The binder covers a mostly helical surface of a probable TetR-family transcriptional regulator from Rhodopirellula. Near the target's N-terminus, alanines and threonines lie among charged side chains, and further along an acidic patch sits beside several arginines.

Target sequence: MYWQRARQPGQKAERVAAILEAAATLFDEKELADISMRDVAATAGLGKASLYHYFNTKEEVFISLYREELNDWLLDVESRLKRLRSPTPKRIAKSLTEAIRSRDRFCRLTVVLASVLERNLTTDFLREFKRSLLPSLERCVAAIQSVQPNMSAAAVQEFIIQHHAVIAGLWPLAHPSEQVSTLMQEEEFRGHQVDFHRLFESTIRQLIQPQ

Starting nanobody (VHH): QVQLVESGGGLVQAGGSLRLSCAASGRIFRIKSMGWYRQAPGKQRELVAAILENDRLIYGDFVKGRFTISRGNAKNTVYLQMNSLSVEDTAVYYCAARAALESPDSPLYGGFKHYWGQGTQVTVSS

Predicted structure:
Amino acid sequence: MYWQRARQPGQKAERVAAILEAAATLFDEKELADISMRDVAATAGLGKASLYHYFNTKEEVFISLYREELNDWLLDVESRLKRLRSPTPKRIAKSLTEAIRSRDRFCRLTVVLASVLERNLTTDFLREFKRSLLPSLERCVAAIQSVQPNMSAAAVQEFIIQHHAVIAGLWPLAHPSEQVSTLMQEEEFRGHQVDFHRLFESTIRQLIQPQ
Amino acid sequence: QVQLVESGGGLVQAGGSLRLSCAASGRIFRIKSMGWYRQAPGKQRELVAAILENDRLIYGDFVKGRFTISRGNAKNTVYLQMNSLSVEDTAVYYCAARAALESPDSPLYGGFKHYWGQGTQVTVSS
């Protein structure tokens, strides 16, 4: 008989990781409104009671998933900006555009962050969530300052807010409902389709300029 | 690109065992998690087992000690040993990985993405 006992402290972190992997799987196929805590538990391979030991609401689950996606995005941004040898606003905007090109889930979570997720959390959970992002914000400011040394930390923080606002605003316009998408196929509406990455890049280029 | 290729599925009698394997072909820089999900007809896809990058193992509650996930000697290979199978285990089993194909230092870095195999059928007869 050689079964090894599971270690208590590592099992909570592993359970959280399993729940977030399941949430990502569901969110790739459903809108947030169509996902329940029952769906999350079932997809995670957990009993519903077990899920509630870790998260009280689906908003807690999905804002925690957002934090993982943000940290993965930040690693990508840091790497891309470090590789810029002669940084210009055009090249910085291109790098930031490439950092989100394959991150649809991050963009979709950014759309609902302030409007849904943050509005449905307890104050204590929201406080801890915001605190947990402070080191990531500091890293993001440092990464951007490394390629735009003339921008103050305050100007970079404002830019980061604008960057996320551009994602939240443009993403739904570029990924409309099937109903709207069908209308965009009609001849009188052709040319009104929103190209997310092109508009994001051009907007970021304008915003990253000093002054 | 990358492909996740499952093997080892099939028909087995209740109480029996199967071993699934999954190999990731292609160039992979880093794997954050790799493991197995399953989907029975009319049901949601659910986590069976995964190995995290720190070698921690996670299992769905329904496994109840019957399944074991392990890393293969070959790079980017995982196995799922399934013992004491019952008809409720009948499903398509999908290999899944959350992985980055390129280093963050590469101009082709696209971050971590979910990759799925085509699935392998496991059928448990009574």

Every structure and every effect on binding described here is computed, not measured. Numbering runs sequentially along each chain and follows no antibody scheme. All replacements are in the binder, and each trial starts from the best design so far, the baseline.

## Trial 1: positions 33, 55 and 107

Together, p.Ser33Thr, p.Asp55Gly and p.Pro107Tyr are predicted to stabilize the complex and become the baseline. In CDR1, Thr33 keeps serine's hydrogen bond to target Glu21 and adds packing against it, plausibly through its extra methyl group. Neither Gly55 in CDR2 nor Tyr107 in CDR3 holds a steady contact. The binding pose also moves, so threonine cannot take sole credit.

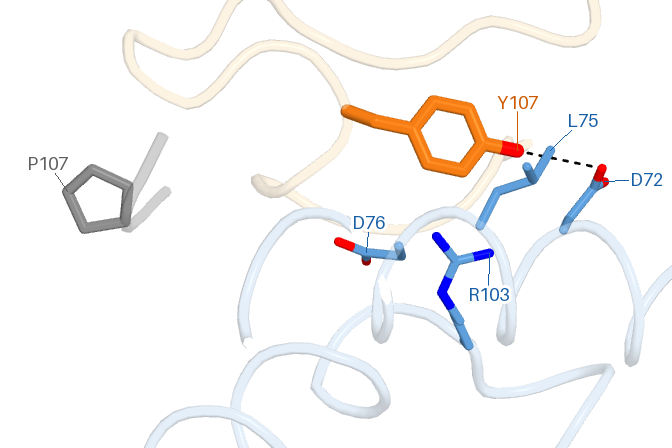
Overlay of p.Pro107Tyr, with the old side chain gray, the new one orange, and target Asp72, Leu75, Asp76 and Arg103 blue. These views use one predicted model apiece and draw its polar contacts as dashes; some don't hold up in repeat predictions, and the text doesn't count them.

## Trial 2: positions 32 and 52

The pair p.Lys32Asn and p.Leu52Ile underperforms badly in silico. In the baseline, Lys32 of CDR1 forms a salt bridge with target Asp72, and Leu52 of CDR2 rests against target Ala17. Neutral asparagine cannot keep that charge pair, a plausible cost, but the variant cannot be placed reliably enough to inspect.

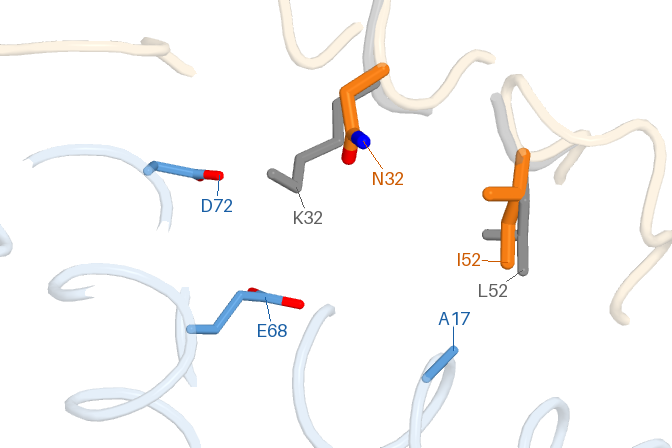
Overlay of p.Leu52Ile and p.Lys32Asn on the baseline pose, with target Ala17, Glu68 and Asp72.

## Trial 3: positions 52, 56 and 98

Combining p.Leu52Asn, p.Arg56Asn and p.Arg98Leu is predicted to destabilize the complex strongly. Binder Arg98 in CDR3 forms salt bridges with target Glu21, Glu68 and Glu69, which leucine cannot do. The CDR2 replacements may also disturb packing against target Ala17 and Glu14. No dependable binding mode emerges.

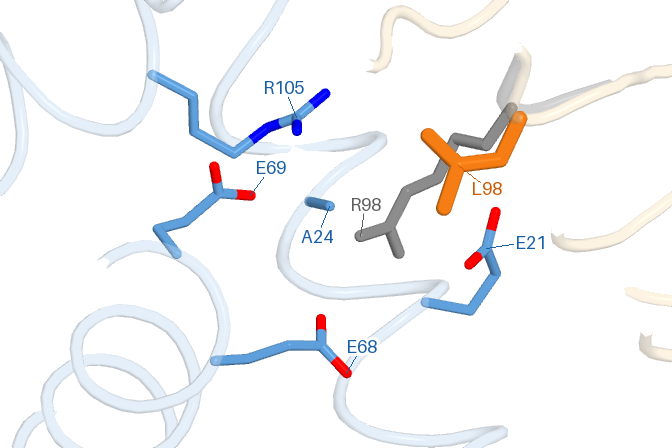
Overlay of p.Arg98Leu on the baseline pose, with target Glu21, Glu68 and Glu69.

## Trial 4: positions 108 and 110

With p.Leu108Phe and p.Gly110Tyr, the design underperforms by a wide margin in silico. In the baseline CDR3, Leu108 lies against target Asp76, while Gly110 skims target Ser102 and Arg103. Aromatic rings may crowd this stretch, although the variant's placement is too uncertain to tell.

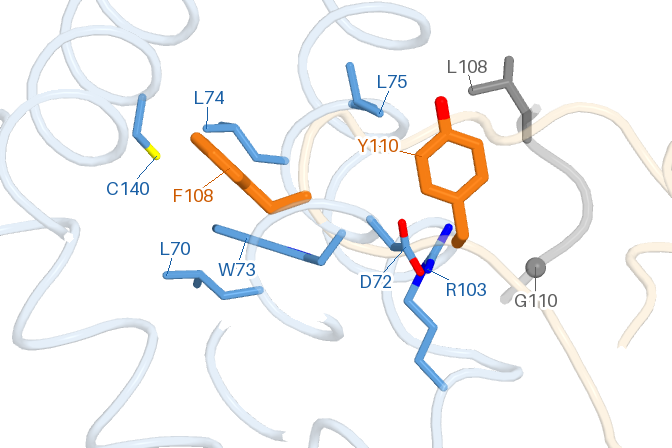
Overlay of p.Leu108Phe and p.Gly110Tyr on the baseline pose, with target Asp72, Trp73 and Arg103.

## Trial 5: positions 32 and 107

The replacements p.Lys32Tyr and p.Tyr107Gly are predicted to destabilize the complex greatly. Binder Tyr107 has no steady contact to lose, so suspicion falls again on removing the salt bridge from Lys32 to target Asp72. There is no trustworthy model of the variant complex to confirm this.

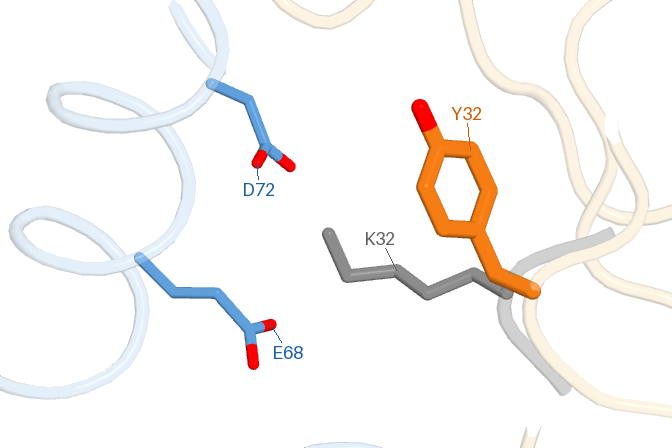
Overlay of p.Lys32Tyr on the baseline pose, with target Glu68 and Asp72.

## Trial 6: positions 56, 105 and 111

A variant carrying p.Arg56Phe, p.Asp105Asn and p.Gly111Met underperforms severely in silico. Phenylalanine removes a positive charge beside target Glu14. In CDR3, Asp105 has a backbone hydrogen bond with target Arg83, which asparagine could in principle keep, and Gly111 grazes target Arg103. The variant's docking is unresolved, and so is the cause.

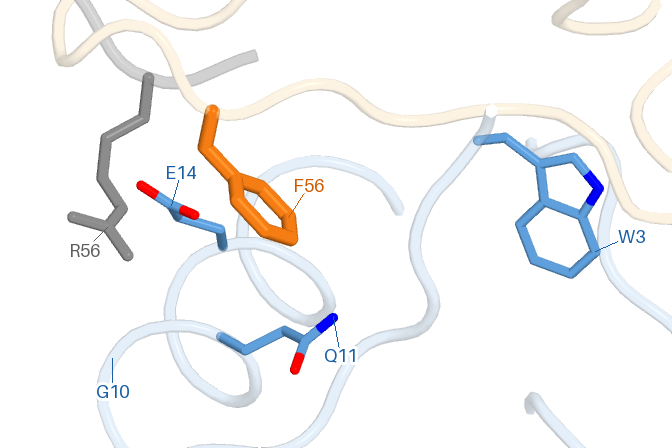
Close-up of p.Arg56Phe with target Trp3, Gly10, Gln11 and Glu14.

## Trial 7: positions 56, 59 and 109

Introducing p.Arg56Gly, p.Tyr59Asp and p.Tyr109Phe is predicted to destabilize the complex sharply. Binder Tyr59 and Tyr109 only brush target Arg15 and Arg80, respectively. Losing Arg56 and adding an aspartate makes CDR2 more negative near target Glu14, which may be why no convincing pose appears.

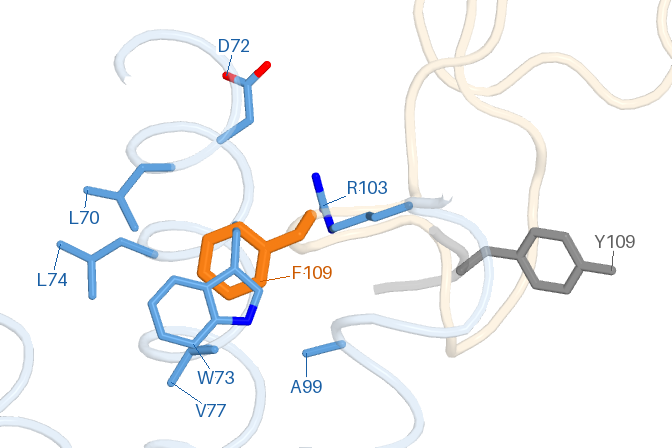
Overlay of p.Tyr109Phe on the baseline pose, with target Asp72, Trp73 and Arg103.

## Trial 8: positions 33, 108 and 109

The set p.Thr33Leu, p.Leu108Phe and p.Tyr109Leu underperforms heavily in silico. Leucine lacks the hydroxyl that Thr33 offers target Glu21, and Phe108, which alters the side chain against target Asp76, appears in another large loss. Either could matter, but the new contacts cannot be assigned.

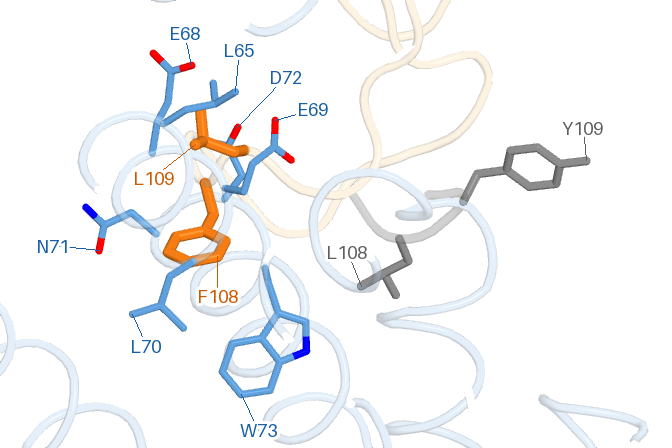
Overlay of p.Leu108Phe and p.Tyr109Leu on the baseline pose, with target Glu68, Glu69 and Asp72.

## Trial 9: positions 107 and 109

Pairing p.Tyr107Gly with p.Tyr109Pro is predicted to stabilize the complex greatly, and both carry forward. Gly107 has no steady contact, and Pro109 only grazes target Asp76, Arg80 and Arg103. The binder resettles, however: Gly111 gains a backbone hydrogen bond to target Ser102, and His114 gains packing and a hydrogen bond with target Thr25.

Glycine permits unusual backbone angles and proline restricts them, so the benefit probably comes from reshaping CDR3. Gly107 also appears in trial 5, which strengthens the suspicion against p.Lys32Tyr there.

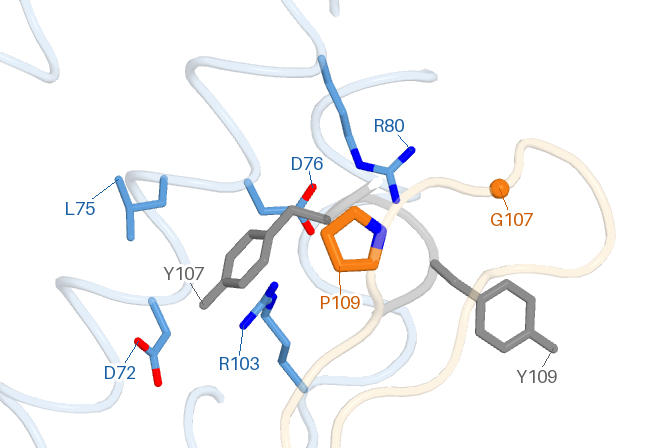
Close-up of p.Tyr109Pro and p.Tyr107Gly with target Asp76, Arg80 and Arg103.

## Trial 10: positions 57 and 106

Adding p.Leu57Ile and p.Ser106Gly gives a design that underperforms the new baseline in silico. Before and after, position 57 in CDR2 makes only glancing contact with target Glu14, as does position 106 in CDR3 with target Arg83. The contacts do not explain the loss.

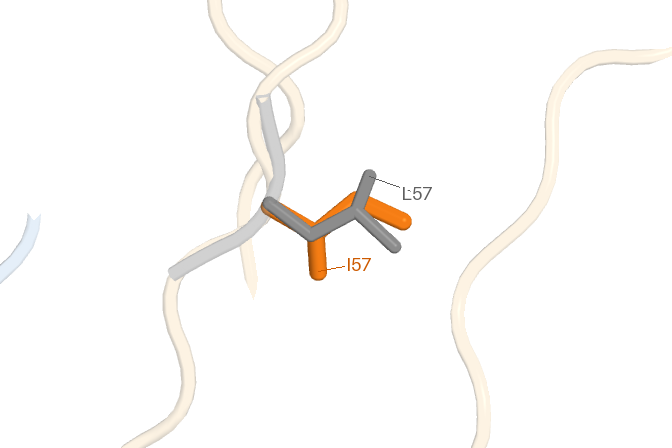
Close-up of p.Leu57Ile, with no target residue near enough to draw.

## Trial 11: positions 58, 106 and 112

Jointly, p.Ile58Leu, p.Ser106Phe and p.Phe112Ile are predicted to destabilize the complex strongly. Leu58 in CDR2 keeps the packing against target Glu14 and Ala18 and adds Ala17, while position 106 stays peripheral. The likelier problem is in CDR3, where Ile112 loses phenylalanine's packing against target Asp72 and its backbone hydrogen bond to target Arg105. Elsewhere, binder Leu52 lets go of target Ala17.

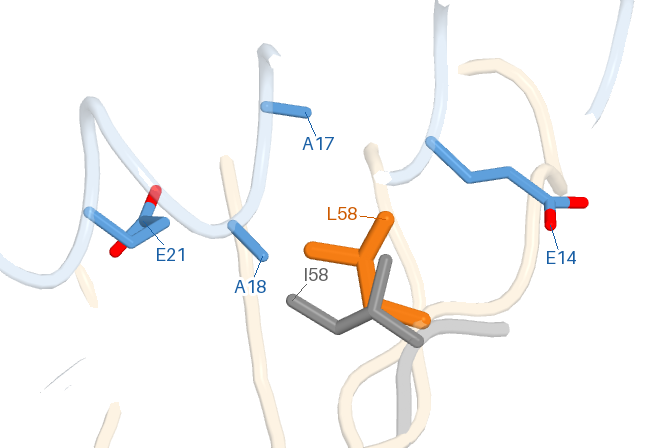
Close-up of p.Ile58Leu with target Glu14, Ala17, Ala18 and Glu21.

## Trial 12: positions 33, 56 and 110

The combination p.Thr33Asp, p.Arg56Lys and p.Gly110Ser underperforms drastically in silico. Aspartate puts a negative charge where Thr33 hydrogen-bonds to target Glu21, so repulsion is plausible. Lysine keeps the charge of Arg56, now paired with target Glu14, but has less reach, and serine may restrict the loop at 110. The variant finds no reliable orientation.

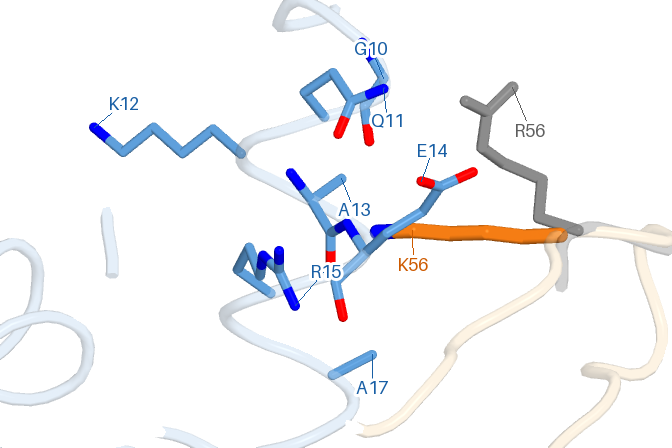
Overlay of p.Arg56Lys on the baseline pose, with target Gly10, Glu14 and Arg15.

## Trial 13: positions 98 and 110

Making p.Arg98Val and p.Gly110Leu is predicted to destabilize the complex severely. Valine cannot replace the salt bridges to target Glu21, Glu68 and Glu69, and leucine adds bulk beside target Ser102 and Arg103. Both echo earlier losses, and with the bound arrangement uncertain, neither can be singled out.

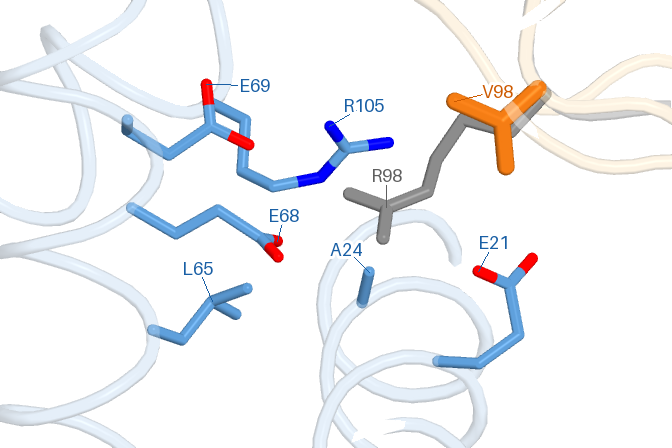
Overlay of p.Arg98Val on the baseline pose, with target Glu21, Glu68 and Glu69.

## Trial 14: positions 59 and 111

With p.Tyr59Thr and p.Gly111Met, the binder underperforms by a large margin in silico. Met111 packs against target Ser102 and Asp104 but gives up glycine's backbone hydrogen bond to Ser102, apparently a poor exchange. Thr59 loses a faint contact with target Arg15, and framework Gln44 loses hydrogen bonds to target Asp39 and Thr43.

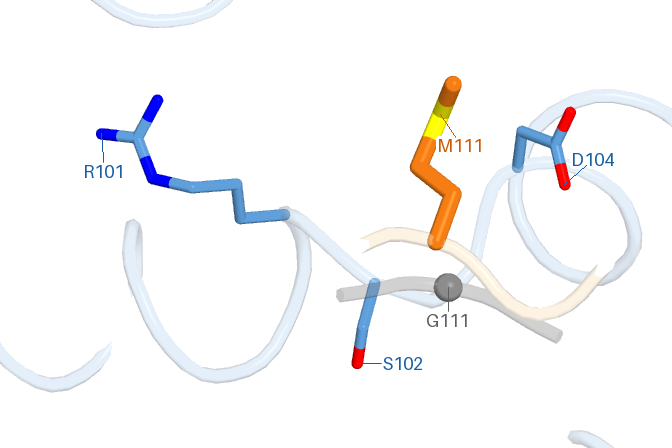
Overlay of p.Gly111Met on the new pose, with target Arg101, Ser102 and Asp104.

## Trial 15: positions 111 and 114

The CDR3 replacements p.Gly111Gln and p.His114Met are predicted to destabilize the complex greatly. His114 hydrogen-bonds to target Glu21, Thr25, Asp28 and Arg105, whereas methionine retains only packing against Thr25. Gln111 trades the backbone bond to target Ser102 for contact with Asp104, and binder Phe112 loses its bond to target Arg105. Dismantling this polar network probably outweighs the new contacts.

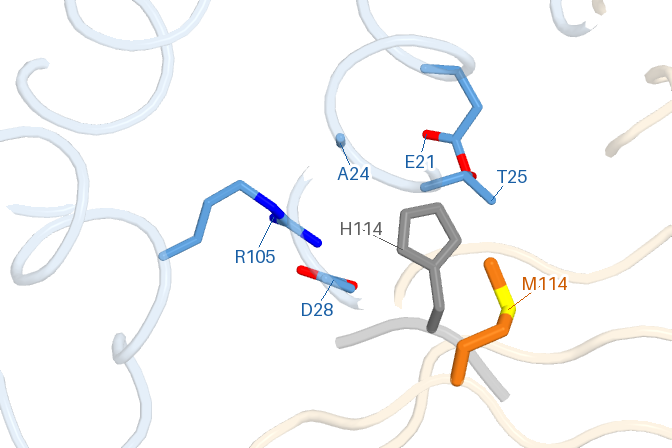
Close-up of p.His114Met with target Glu21, Thr25, Asp28 and Arg105.

## Trial 16: positions 108 and 109

A design with p.Leu108Gly and p.Pro109Tyr outperforms the baseline in silico and replaces it. Gly108 surrenders leucine's packing against target Arg80 and Arg83, but Tyr109 now lies against target Asp76 and forms a backbone hydrogen bond with it. Binder Asp105 also gains a salt bridge to target Arg80. Tyrosine, removed in trial 9, may fit better now that flexible glycines precede it.

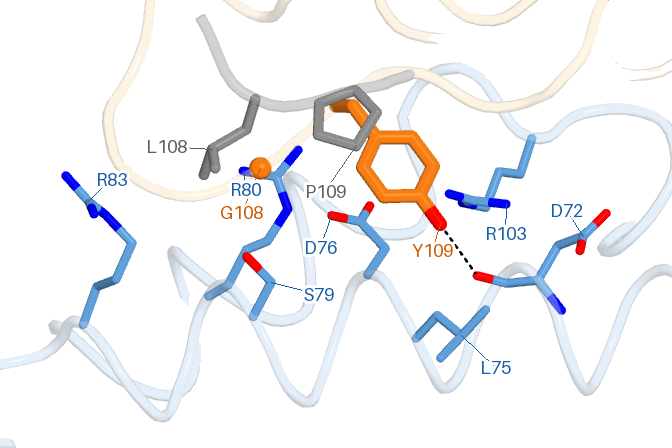
Close-up of p.Pro109Tyr and p.Leu108Gly with target Asp76, Arg80 and Arg83.

## Trial 17: positions 107 and 112

Together, p.Gly107Asp and p.Phe112Arg are predicted to destabilize the complex strongly. Both form salt bridges, Asp107 with target Arg83 and Arg112 with target Asp72. However, their predecessors' backbone hydrogen bonds to target Ser79 and Arg105 disappear, as does the bridge from binder Asp105 to target Arg80. Matching charges seems not to compensate for disturbing the loop's fit.

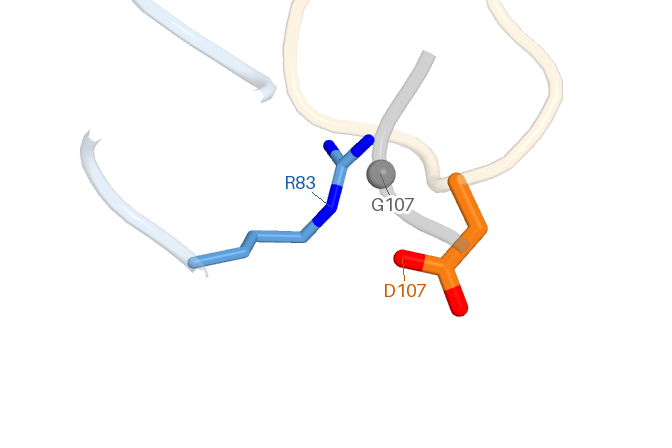
Close-up of p.Gly107Asp with target Arg83.

## Trial 18: positions 33 and 109

The pair p.Thr33His and p.Tyr109Trp underperforms in silico. His33 preserves the contacts with target Glu21, and Trp109 extends beyond target Asp76 to Leu75, Ser79 and Arg80. Yet binder Tyr37 and His114 lose hydrogen bonds to target Thr25, and binder Arg98 loses packing against target Ala24. The larger rings may nudge the rest of the interface out of register.

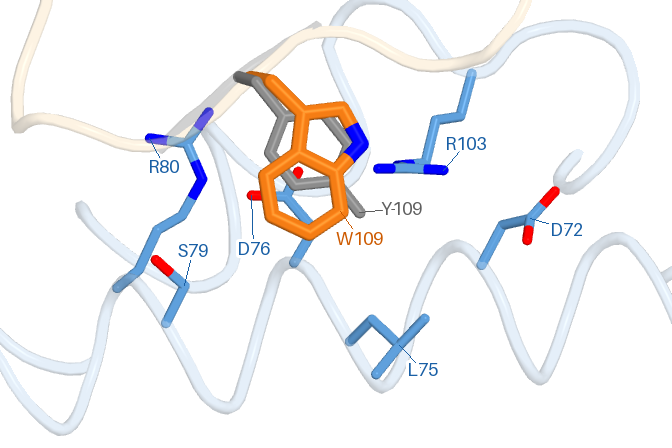
Close-up of p.Tyr109Trp with target Leu75, Asp76, Ser79 and Arg80.

## What the predictions favor

The best design comes from trial 16 and far outperforms the start in silico. Its net replacements are p.Ser33Thr, p.Asp55Gly, p.Pro107Gly and p.Leu108Gly.

Final sequence: QVQLVESGGGLVQAGGSLRLSCAASGRIFRIKTMGWYRQAPGKQRELVAAILENGRLIYGDFVKGRFTISRGNAKNTVYLQMNSLSVEDTAVYYCAARAALESPDSGGYGGFKHYWGQGTQVTVSS

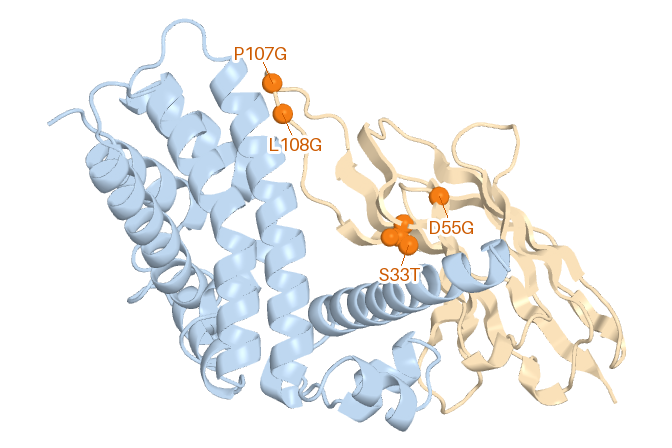
The final complex, with the target pale blue, the binder pale orange and side chains that differ from the start as orange spheres.

The predictions favor positive side chains facing the target's acids: binder Lys32 at Asp72, Arg56 beside Glu14, and Arg98 among Glu21, Glu68 and Glu69. They also favor a small hydrogen-bonding residue at binder position 33 and histidine at 114. Aliphatic binder residues Leu47, Leu52 and Ile58 cover the target's alanines, while framework Asp61, never varied, pairs with target Arg15.

In CDR3, the preferred pattern is glycine at 107, 108, 110 and 111 around aromatic Tyr109 and Phe112, which appears to bring the backbone within hydrogen-bonding reach of the target. Because replacements always come in groups, each preference is an inference. On that basis, the predictions argue against removing the positive anchors, enlarging positions 110 and 111, or gaining side-chain contacts at the expense of existing hydrogen bonds.